Designing a minibinder against the phosphatase KdsC

How does a small protein hold on to a surface that is part exposed backbone, part aromatic ring and part charge? That is the problem at this site on KdsC, the 3-deoxy-D-manno-octulosonate 8-phosphate phosphatase from Pseudomonadota. Its polar groups are comfortable in water, so a binder must compensate for the water it displaces.

Here is the target: MTKKQVIAKARNIKVIATDVDGVLTEGFVFIKGDHEEPFGKFNIQDGLAISLAHKGGLKIVVISGRKSLATEARCHKLGIDFAYTGVNNKQEKLYQVAKELDISCSEIAYIGDDLIDLPAMVVAGLNFAPANAVDDVKKRVDYVSNISGGNGVLREVVELILKAQGSYDVILAEYLTKN

And here is our starting binder, of 76 residues: DRELDFRSSSGRSFRLRASPARDDRRRASIVFPDGSTFMAFGSVEDVDRSLIRALRSDAGVSDDDDFDAVRRFLDQ

Modelled complex:
């Protein structure tokens, strides 16, 4: 898909739904012998992406196949609008997000990196993958990032959509003139 | 946090959690029958509305009496 076609679709987006592992993170998990994840490693620039999205009238939603206390803590601290964790069927959850927000799935952008994301991508309006996503995902999305998971992919997607909608420069001007 | 083990009129079981409101801020969650979890954070009004809408989006929770029970939980 051309960059022009991606920008045209981005104009219709109201919600960004994102995977966690391999998108907000580098795709590594830390495991203790009791099967609990002691830490998560998240990119700080993705943190500001939530505020930028909200300033531009976008909502951010997390859809994760894993339950993780680290993910829950990150979502809470960032002010993520809402999150689904422990999800077995990401397509069904995307329909639930659309129904809750009274939108269509065509107004949802989805960011994913692995085969478990493909069911959501089938119904989403605009699809993104990190640079290090699996090949079968990368060849099926609308835009492949030059950024690997955990290194600012959410931030890049938020900025792309805000620019396509004409709101990014207004938001940037606020930072440049902030008293 | 307050919890409610809620069983819908269709027989589906949910666990609801809601934090006390502090400065008009709340977090809430639903554990669905399939084990997945919904979480929301924000103003009391936004969170409570999101929690109701998330339950409504589940095909097994459509009865108005079910939502009355949930609203009573949130109002306490």
């Amino acid at each position: 898909m051309t960059k022009k076609q991606v920008i045209a679709k981005a104009r219709n987006i109201k919600v960004i739904a994102t995977d966690v592992d391999g998108v907000l993170t580098e795709g590594f998990v830390f495991i203790k012998g009791d099967h609990e994840e002691p830490f998560g490693k998240f990119n700080i620039q993705d943190g500001l992406a939530i505020s930028l999205a909200h300033k531009g009238g976008l909502k951010i939603v997390v859809i994760s196949g894993r339950k993780s206390l680290a993910t829950e803590a990150r979502c809470h601290k960032l002010g993520i609008d809402f999150a689904y964790t422990g999800v077995n069927n990401k397509q069904e959850k995307l329909y639930q997000v659309a129904k809750e927000l009274d939108i269509s799935c065509s107004e949802i952008a989805y960011i994913g990196d692995d085969l478990i994301d493909l069911p959501a991508m089938v119904v989403a309006g605009l699809n993104f993958a990190p640079a290090n996503a699996v090949d079968d995902v990368k060849k099926r999305v609308d835009y492949v990032s030059n950024i690997s998971g955990g290194n600012g992919v959410l931030r890049e997607v938020v900025e792309l959509i805000l620019k396509a909608q004409g709101s990014y420069d207004v938001i940037l001007a606020e930072y440049l003139t902030k008293n | 946090d307050r919890e409610l083990d809620f069983r819908s009129s269709s027989g589906r079981s949910f666990r609801l959690r809601a934090s006390p409101a502090r400065d008009d801020r709340r977090r809430a969650s639903i554990v669905f029958p399939d084990g997945s979890t919904f979480m929301a954070f924000g103003s009391v009004e936004d969170v409570d509305r999101s929690l109701i809408r998330a339950l409504r989006s589940d095909a097994g929770v459509s009865d108005d009496d079910d939502f009355d029970a949930v609203r009573r939980f949130l109002d306490q």

Every structure and binding outcome here comes from computed models of the complex, not from measurement.

At the start, the binder's fourth strand pairs with the target strand carrying Ala83 and Thr85, while its first helix lies against the target's Gln96, Lys99 and Glu100. Each variant is made from the best design so far, the baseline, and compared with it.

1. We begin with D34T in a loop and R56F in the first helix. Predicted binding is essentially unchanged, so the baseline stays. The binder's Asp34 only grazes target Asn88 and Lys93, whereas Thr34 hydrogen-bonds through its backbone to target Lys67. Binder Arg56 brushes target Lys99, and the phenylalanine finds no lasting partner. Neighbouring contacts come and go, perhaps cancelling out.

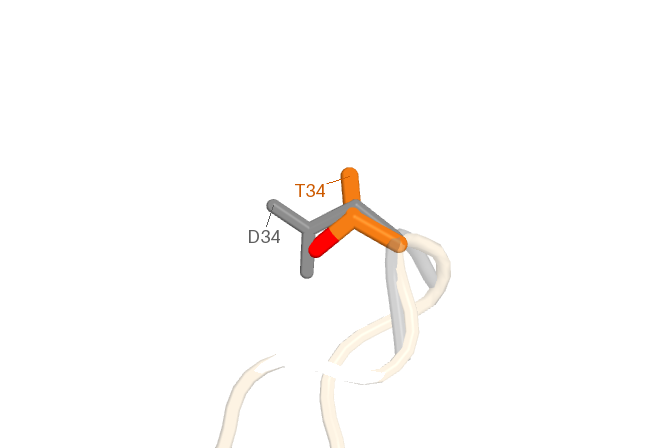
D34T, with the old binder laid onto the new pose, old side chain gray and new orange; target residues, blue in close-ups, are too distant to appear here. Dashes in these pictures mark polar contacts in a single prediction; only those that persist from model to model count as bonds in the text.

2. Next comes R53N, in the first helix. Predicted binding is greatly improved, and this becomes the baseline. The arginine rests against target Glu100 and hydrogen-bonds to its backbone. The shorter asparagine also bonds to Glu100, but the binder shifts, bringing its Ser36 against target Gly86 and its Thr37 against target Glu72. Some contacts are lost, so the benefit may lie in a better overall seating.

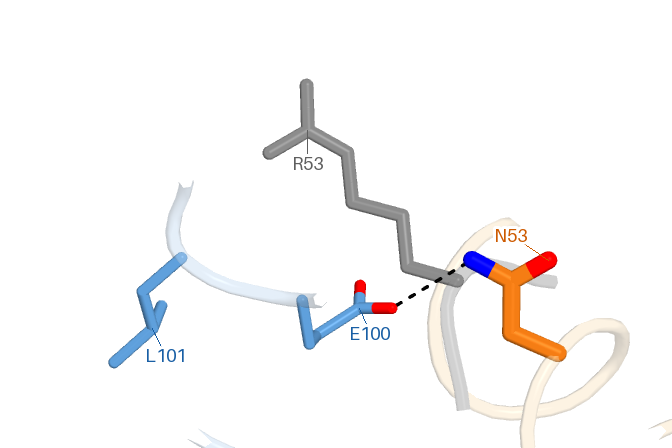
R53N, beside target Glu100 and Leu101.

3. F38V, in the fourth strand, is predicted to be severely damaging. The phenylalanine lies against two target rings, Phe82 and Tyr84; with valine, the model cannot place the binder reliably. A small, branched side chain probably cannot cover this aromatic patch.

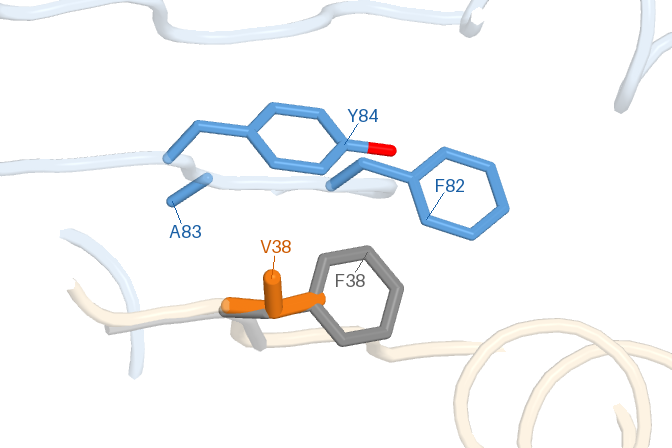
F38V, with target Phe82, Ala83 and Tyr84.

4. With G35D and M39V, both in the fourth strand, the design is less likely to bind, by the model. Glycine hardly reaches target Lys67, while aspartate gives it a salt bridge and a backbone hydrogen bond. Valine keeps the backbone pairing with target Ala83, but trades methionine's contacts with target Cys75 and His76 for Glu72, and the binder shifts. We cannot assign blame to either substitution, but a new salt bridge evidently guarantees nothing.

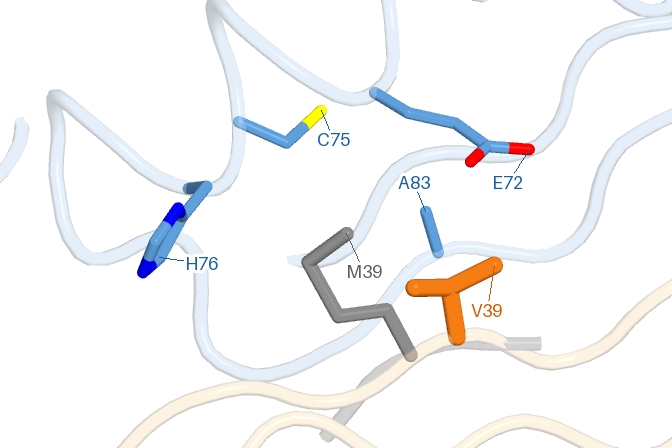
M39V, among target Glu72, Cys75, His76 and Ala83.

5. In the third strand, R27L is predicted to be tolerated, without displacing the baseline. Arginine leans on target His76 and hydrogen-bonds to its backbone; leucine keeps only the packing. The salt bridge from binder Arg49 to target Glu100 also disappears, suggesting that neither polar contact is essential here.

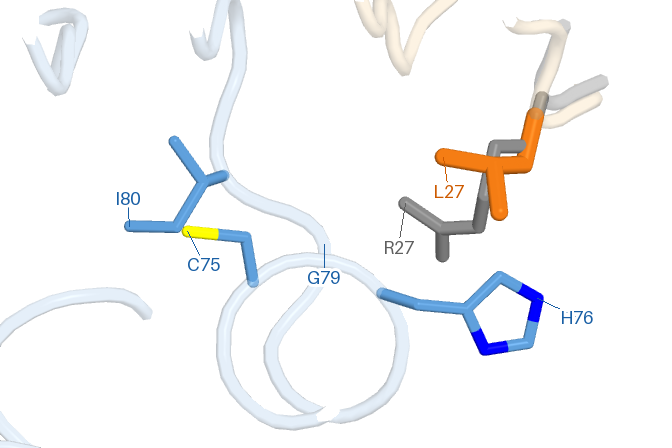
R27L, near target Cys75, His76, Gly79 and Ile80.

6. Two serines in the first helix change together, S50A and S57E. Predicted binding is improved, and both substitutions enter the baseline. Alanine gives up serine's hydrogen bond to target Glu100, but nestles against that residue while staying on target Phe82. Glutamate replaces a hydrogen bond to target Gln96 with packing, and pairs its charge with target Lys99. The gain could come from the nonpolar fit, the salt bridge or both.

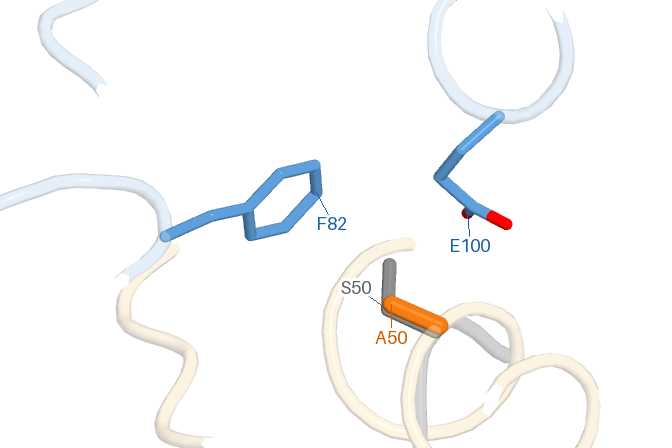
S50A, with target Phe82 and Glu100.

7. Back in the fourth strand, M39Y reduces predicted binding. Methionine in this baseline touches target Glu72, His76 and Ala83. Tyrosine retains the latter two and the backbone pairing, but loses Glu72. A rigid ring may follow this surface less well than a flexible, unbranched chain.

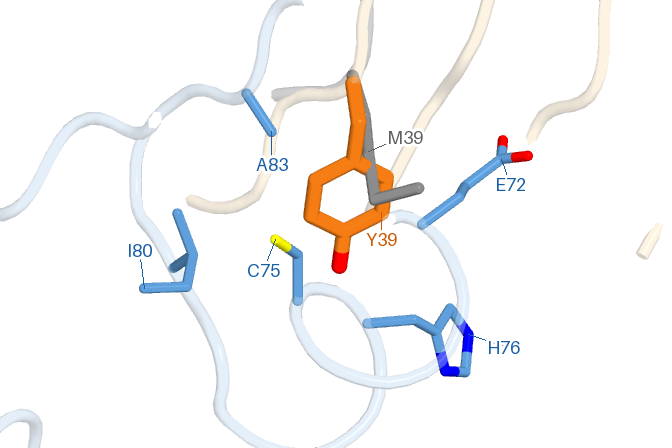
M39Y, among target Glu72, Cys75, His76, Ile80 and Ala83.

8. Now take S36N and T37H, neighbours on that strand. By the model, this variant is far less likely to bind. In the baseline, binder Ser36 sits against target Gly86, while binder Thr37 touches target Glu72 and hydrogen-bonds to target Thr85 through backbone and side chain. With the substitutions, no dependable arrangement emerges. Larger side chains may crowd the paired strands, though we cannot tell which is responsible.

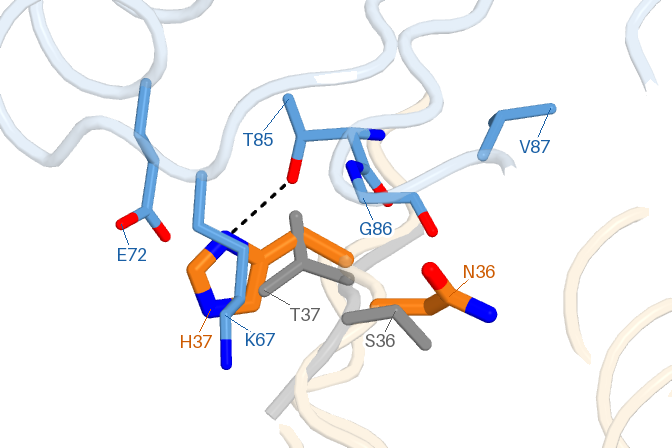
T37H and S36N, with target Lys67, Glu72, Thr85, Gly86 and Val87.

9. S36T adds a single methyl group to the same strand, and predicted binding is sharply reduced. Serine and threonine both touch target Gly86, so the contacts do not explain the loss. One possibility is that such a close approach leaves little room for anything larger than serine.

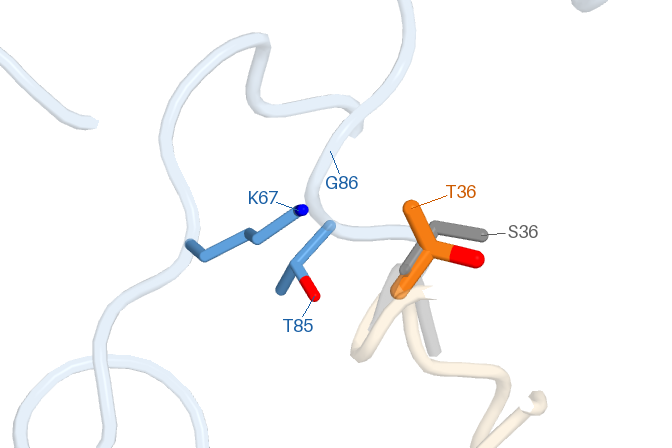
S36T, beside target Lys67, Thr85 and Gly86.

10. Combining A40E in the fourth strand with R49K in the first helix is predicted to be very damaging. Binder Ala40 normally rests on target Phe82, and binder Arg49 forms a salt bridge with target Glu100; the variant has no convincing placement. Lysine preserves the positive charge, whereas glutamate brings a bulkier, negative group to an aromatic surface near target Asp81. That makes A40E the likelier culprit, although it is not tested alone.

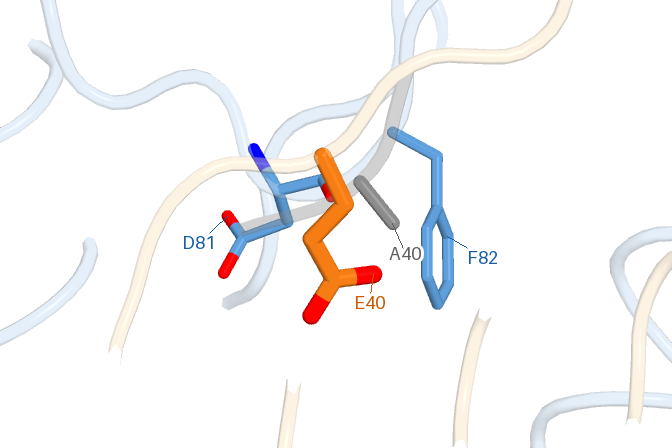
A40E, next to target Asp81 and Phe82.

11. Combining F41K in the fourth strand with D46E in the first helix is predicted to be advantageous, and we carry both forward. Lysine does what phenylalanine does, touching target Gly79 and pairing its backbone with target Asp81. Binder Asp46 only skims target Glu100, but glutamate, one carbon longer, forms a salt bridge with target Lys59. Binder Ala50 also gains a backbone hydrogen bond to target Glu100. The contacts point toward D46E, though this pair alone cannot establish that.

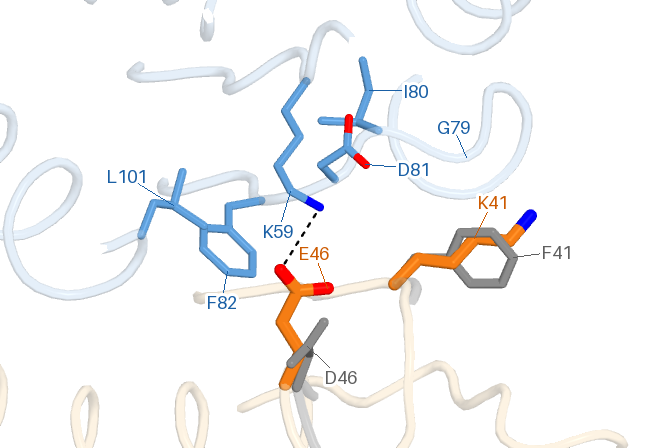
F41K and D46E, with target Lys59, Gly79, Ile80, Asp81, Phe82 and Leu101.

12. L4W in the first strand and A69E in the second helix leave predicted binding about the same, and neither is kept. Neither position has a persistent contact with the target, before or after, which probably explains why such substantial chemical changes matter so little.

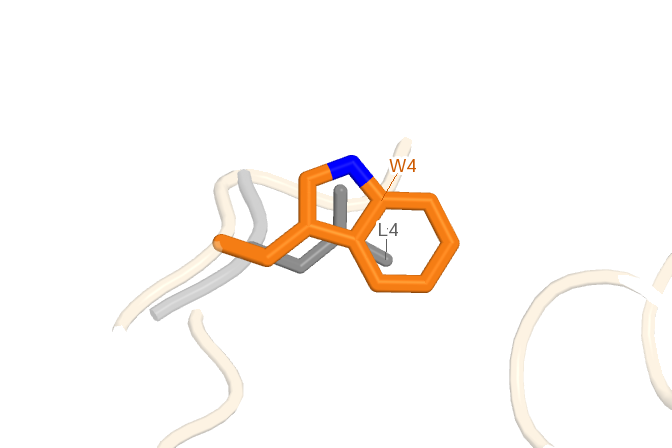
L4W, with no target residue near enough to draw.

13. Returning to the third strand, R27Y is predicted to be tolerated, and the baseline stands. Tyrosine stays against target His76 but lacks arginine's hydrogen bond to it. As with leucine, a side chain that can lie against the histidine seems sufficient.

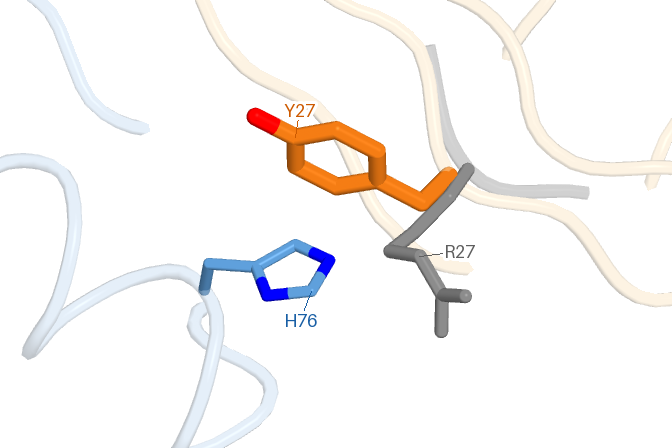
R27Y, beside target His76.

14. F38Y adds a hydroxyl to the ring in the fourth strand. Predicted binding is greatly reduced. The ring still meets target Phe82 and Tyr84, but other contacts change: binder Met39 leaves target Glu72 and picks up Ile80, binder Lys41 leaves target Gly79, and binder Ala50 leaves target Phe82. The hydroxyl may be costly to bury, or may push the surfaces out of fit. Together with valine, this suggests a narrow preference for phenylalanine.

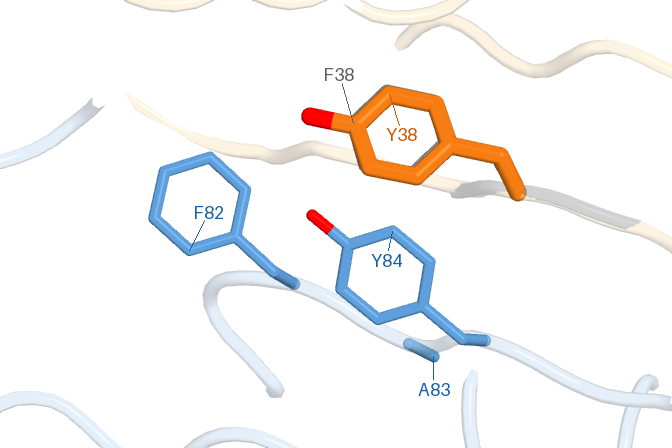
F38Y, with target Phe82, Ala83 and Tyr84.

15. R27N and M39L, on the third and fourth strands, make the design less likely to bind, by the model. Asparagine scarcely reaches target His76, which arginine both touches and bonds to. Leucine preserves methionine's contacts with target Glu72 and Ala83 and adds His76, while binder Asp58 loses its hydrogen bond to target Gln96. Either asparagine's short reach or leucine's branching could account for the loss.

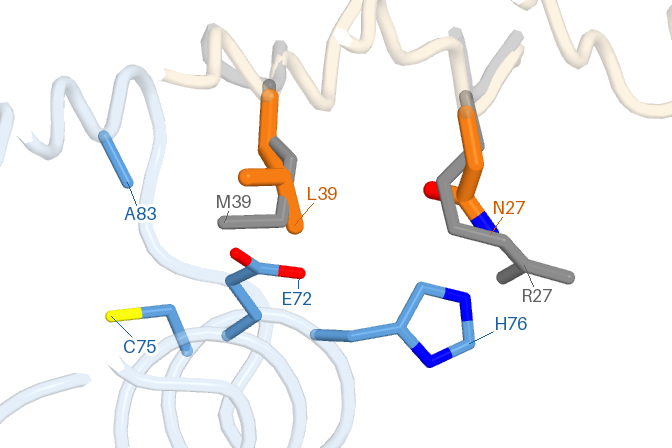
M39L and R27N, among target Glu72, Cys75, His76 and Ala83.

16. With T37V and K41F in the fourth strand, predicted binding is much the same, so we keep the baseline. Valine resembles threonine without the hydroxyl: it loses the side-chain hydrogen bond to target Thr85, but keeps the backbone bonds and the contact with target Glu72. Phenylalanine reproduces lysine's contacts. Shape and backbone pairing seem to matter more here than the hydroxyl.

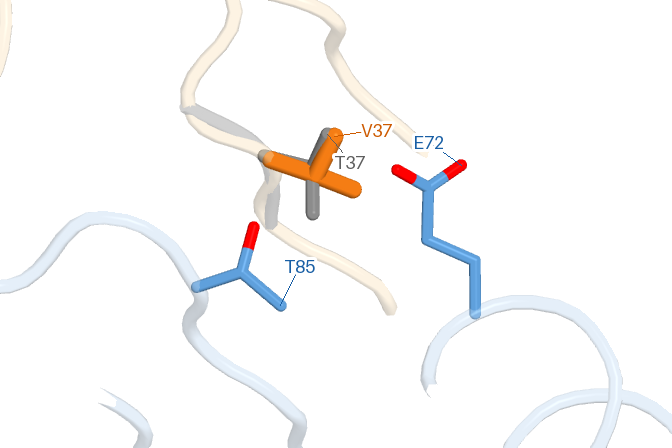
T37V, with target Glu72 and Thr85.

17. K41F on its own is predicted to be tolerated, and the baseline again stands. Both residues touch target Gly79 and pair through the backbone with target Asp81. Since restoring phenylalanine makes little difference, the gain in variant 11 most likely belongs to D46E. It also suggests that T37V is roughly neutral in its own right.

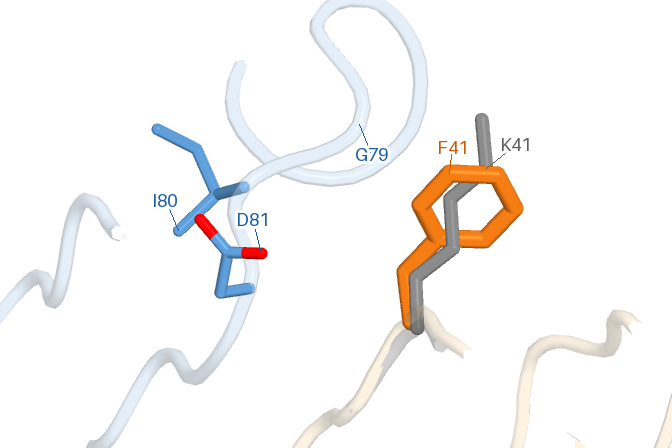
K41F, near target Gly79, Ile80 and Asp81.

The best design overall is therefore variant 11, carrying F41K, D46E, S50A, R53N and S57E. Its predicted binding is greatly improved over the start, and its interface is modelled with confidence.

Here is its sequence: DRELDFRSSSGRSFRLRASPARDDRRRASIVFPDGSTFMAKGSVEEVDRALINALREDAGVSDDDDFDAVRRFLDQ

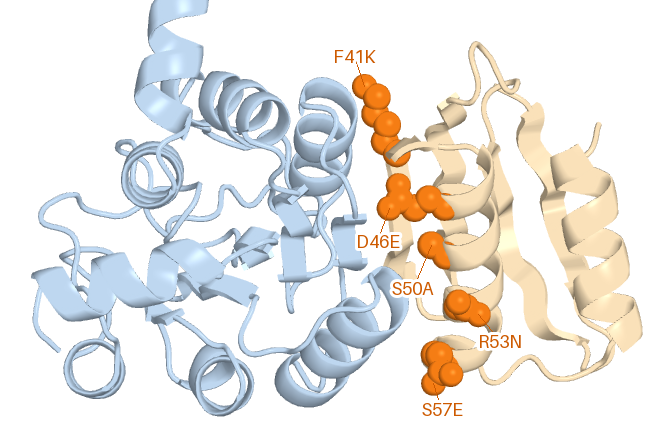
The whole final complex, target pale blue and binder pale orange, with side chains that differ from the start as orange spheres.

So what does this target want? The predictions favor a binder strand whose backbone pairs with target Asp81, Ala83 and Thr85. Along that strand, they favor a small serine at binder position 36, threonine or similarly shaped valine at 37, phenylalanine at 38 against target Phe82 and Tyr84, flexible methionine at 39, and probably a small alanine at 40. Binder position 41 accepts lysine or phenylalanine, and position 27 accepts arginine, leucine or tyrosine against target His76.

On the binder's first helix, the predictions favor Asn53 bonding to target Glu100 and Glu46 reaching target Lys59. Binder Ala50 and Glu57 are favored as a pair, the former against target Phe82 and Glu100 and the latter against target Gln96, although the salt bridge to target Lys99 does not persist in the final model.

The clearest things to avoid in the binder, by the model, are valine or tyrosine at 38, threonine at 36 and tyrosine at 39. Paired substitutions also cast doubt on histidine at 37, branched side chains at 39 and a negative charge at 40. Along the paired strand, even one extra methyl or hydroxyl can carry a large predicted cost.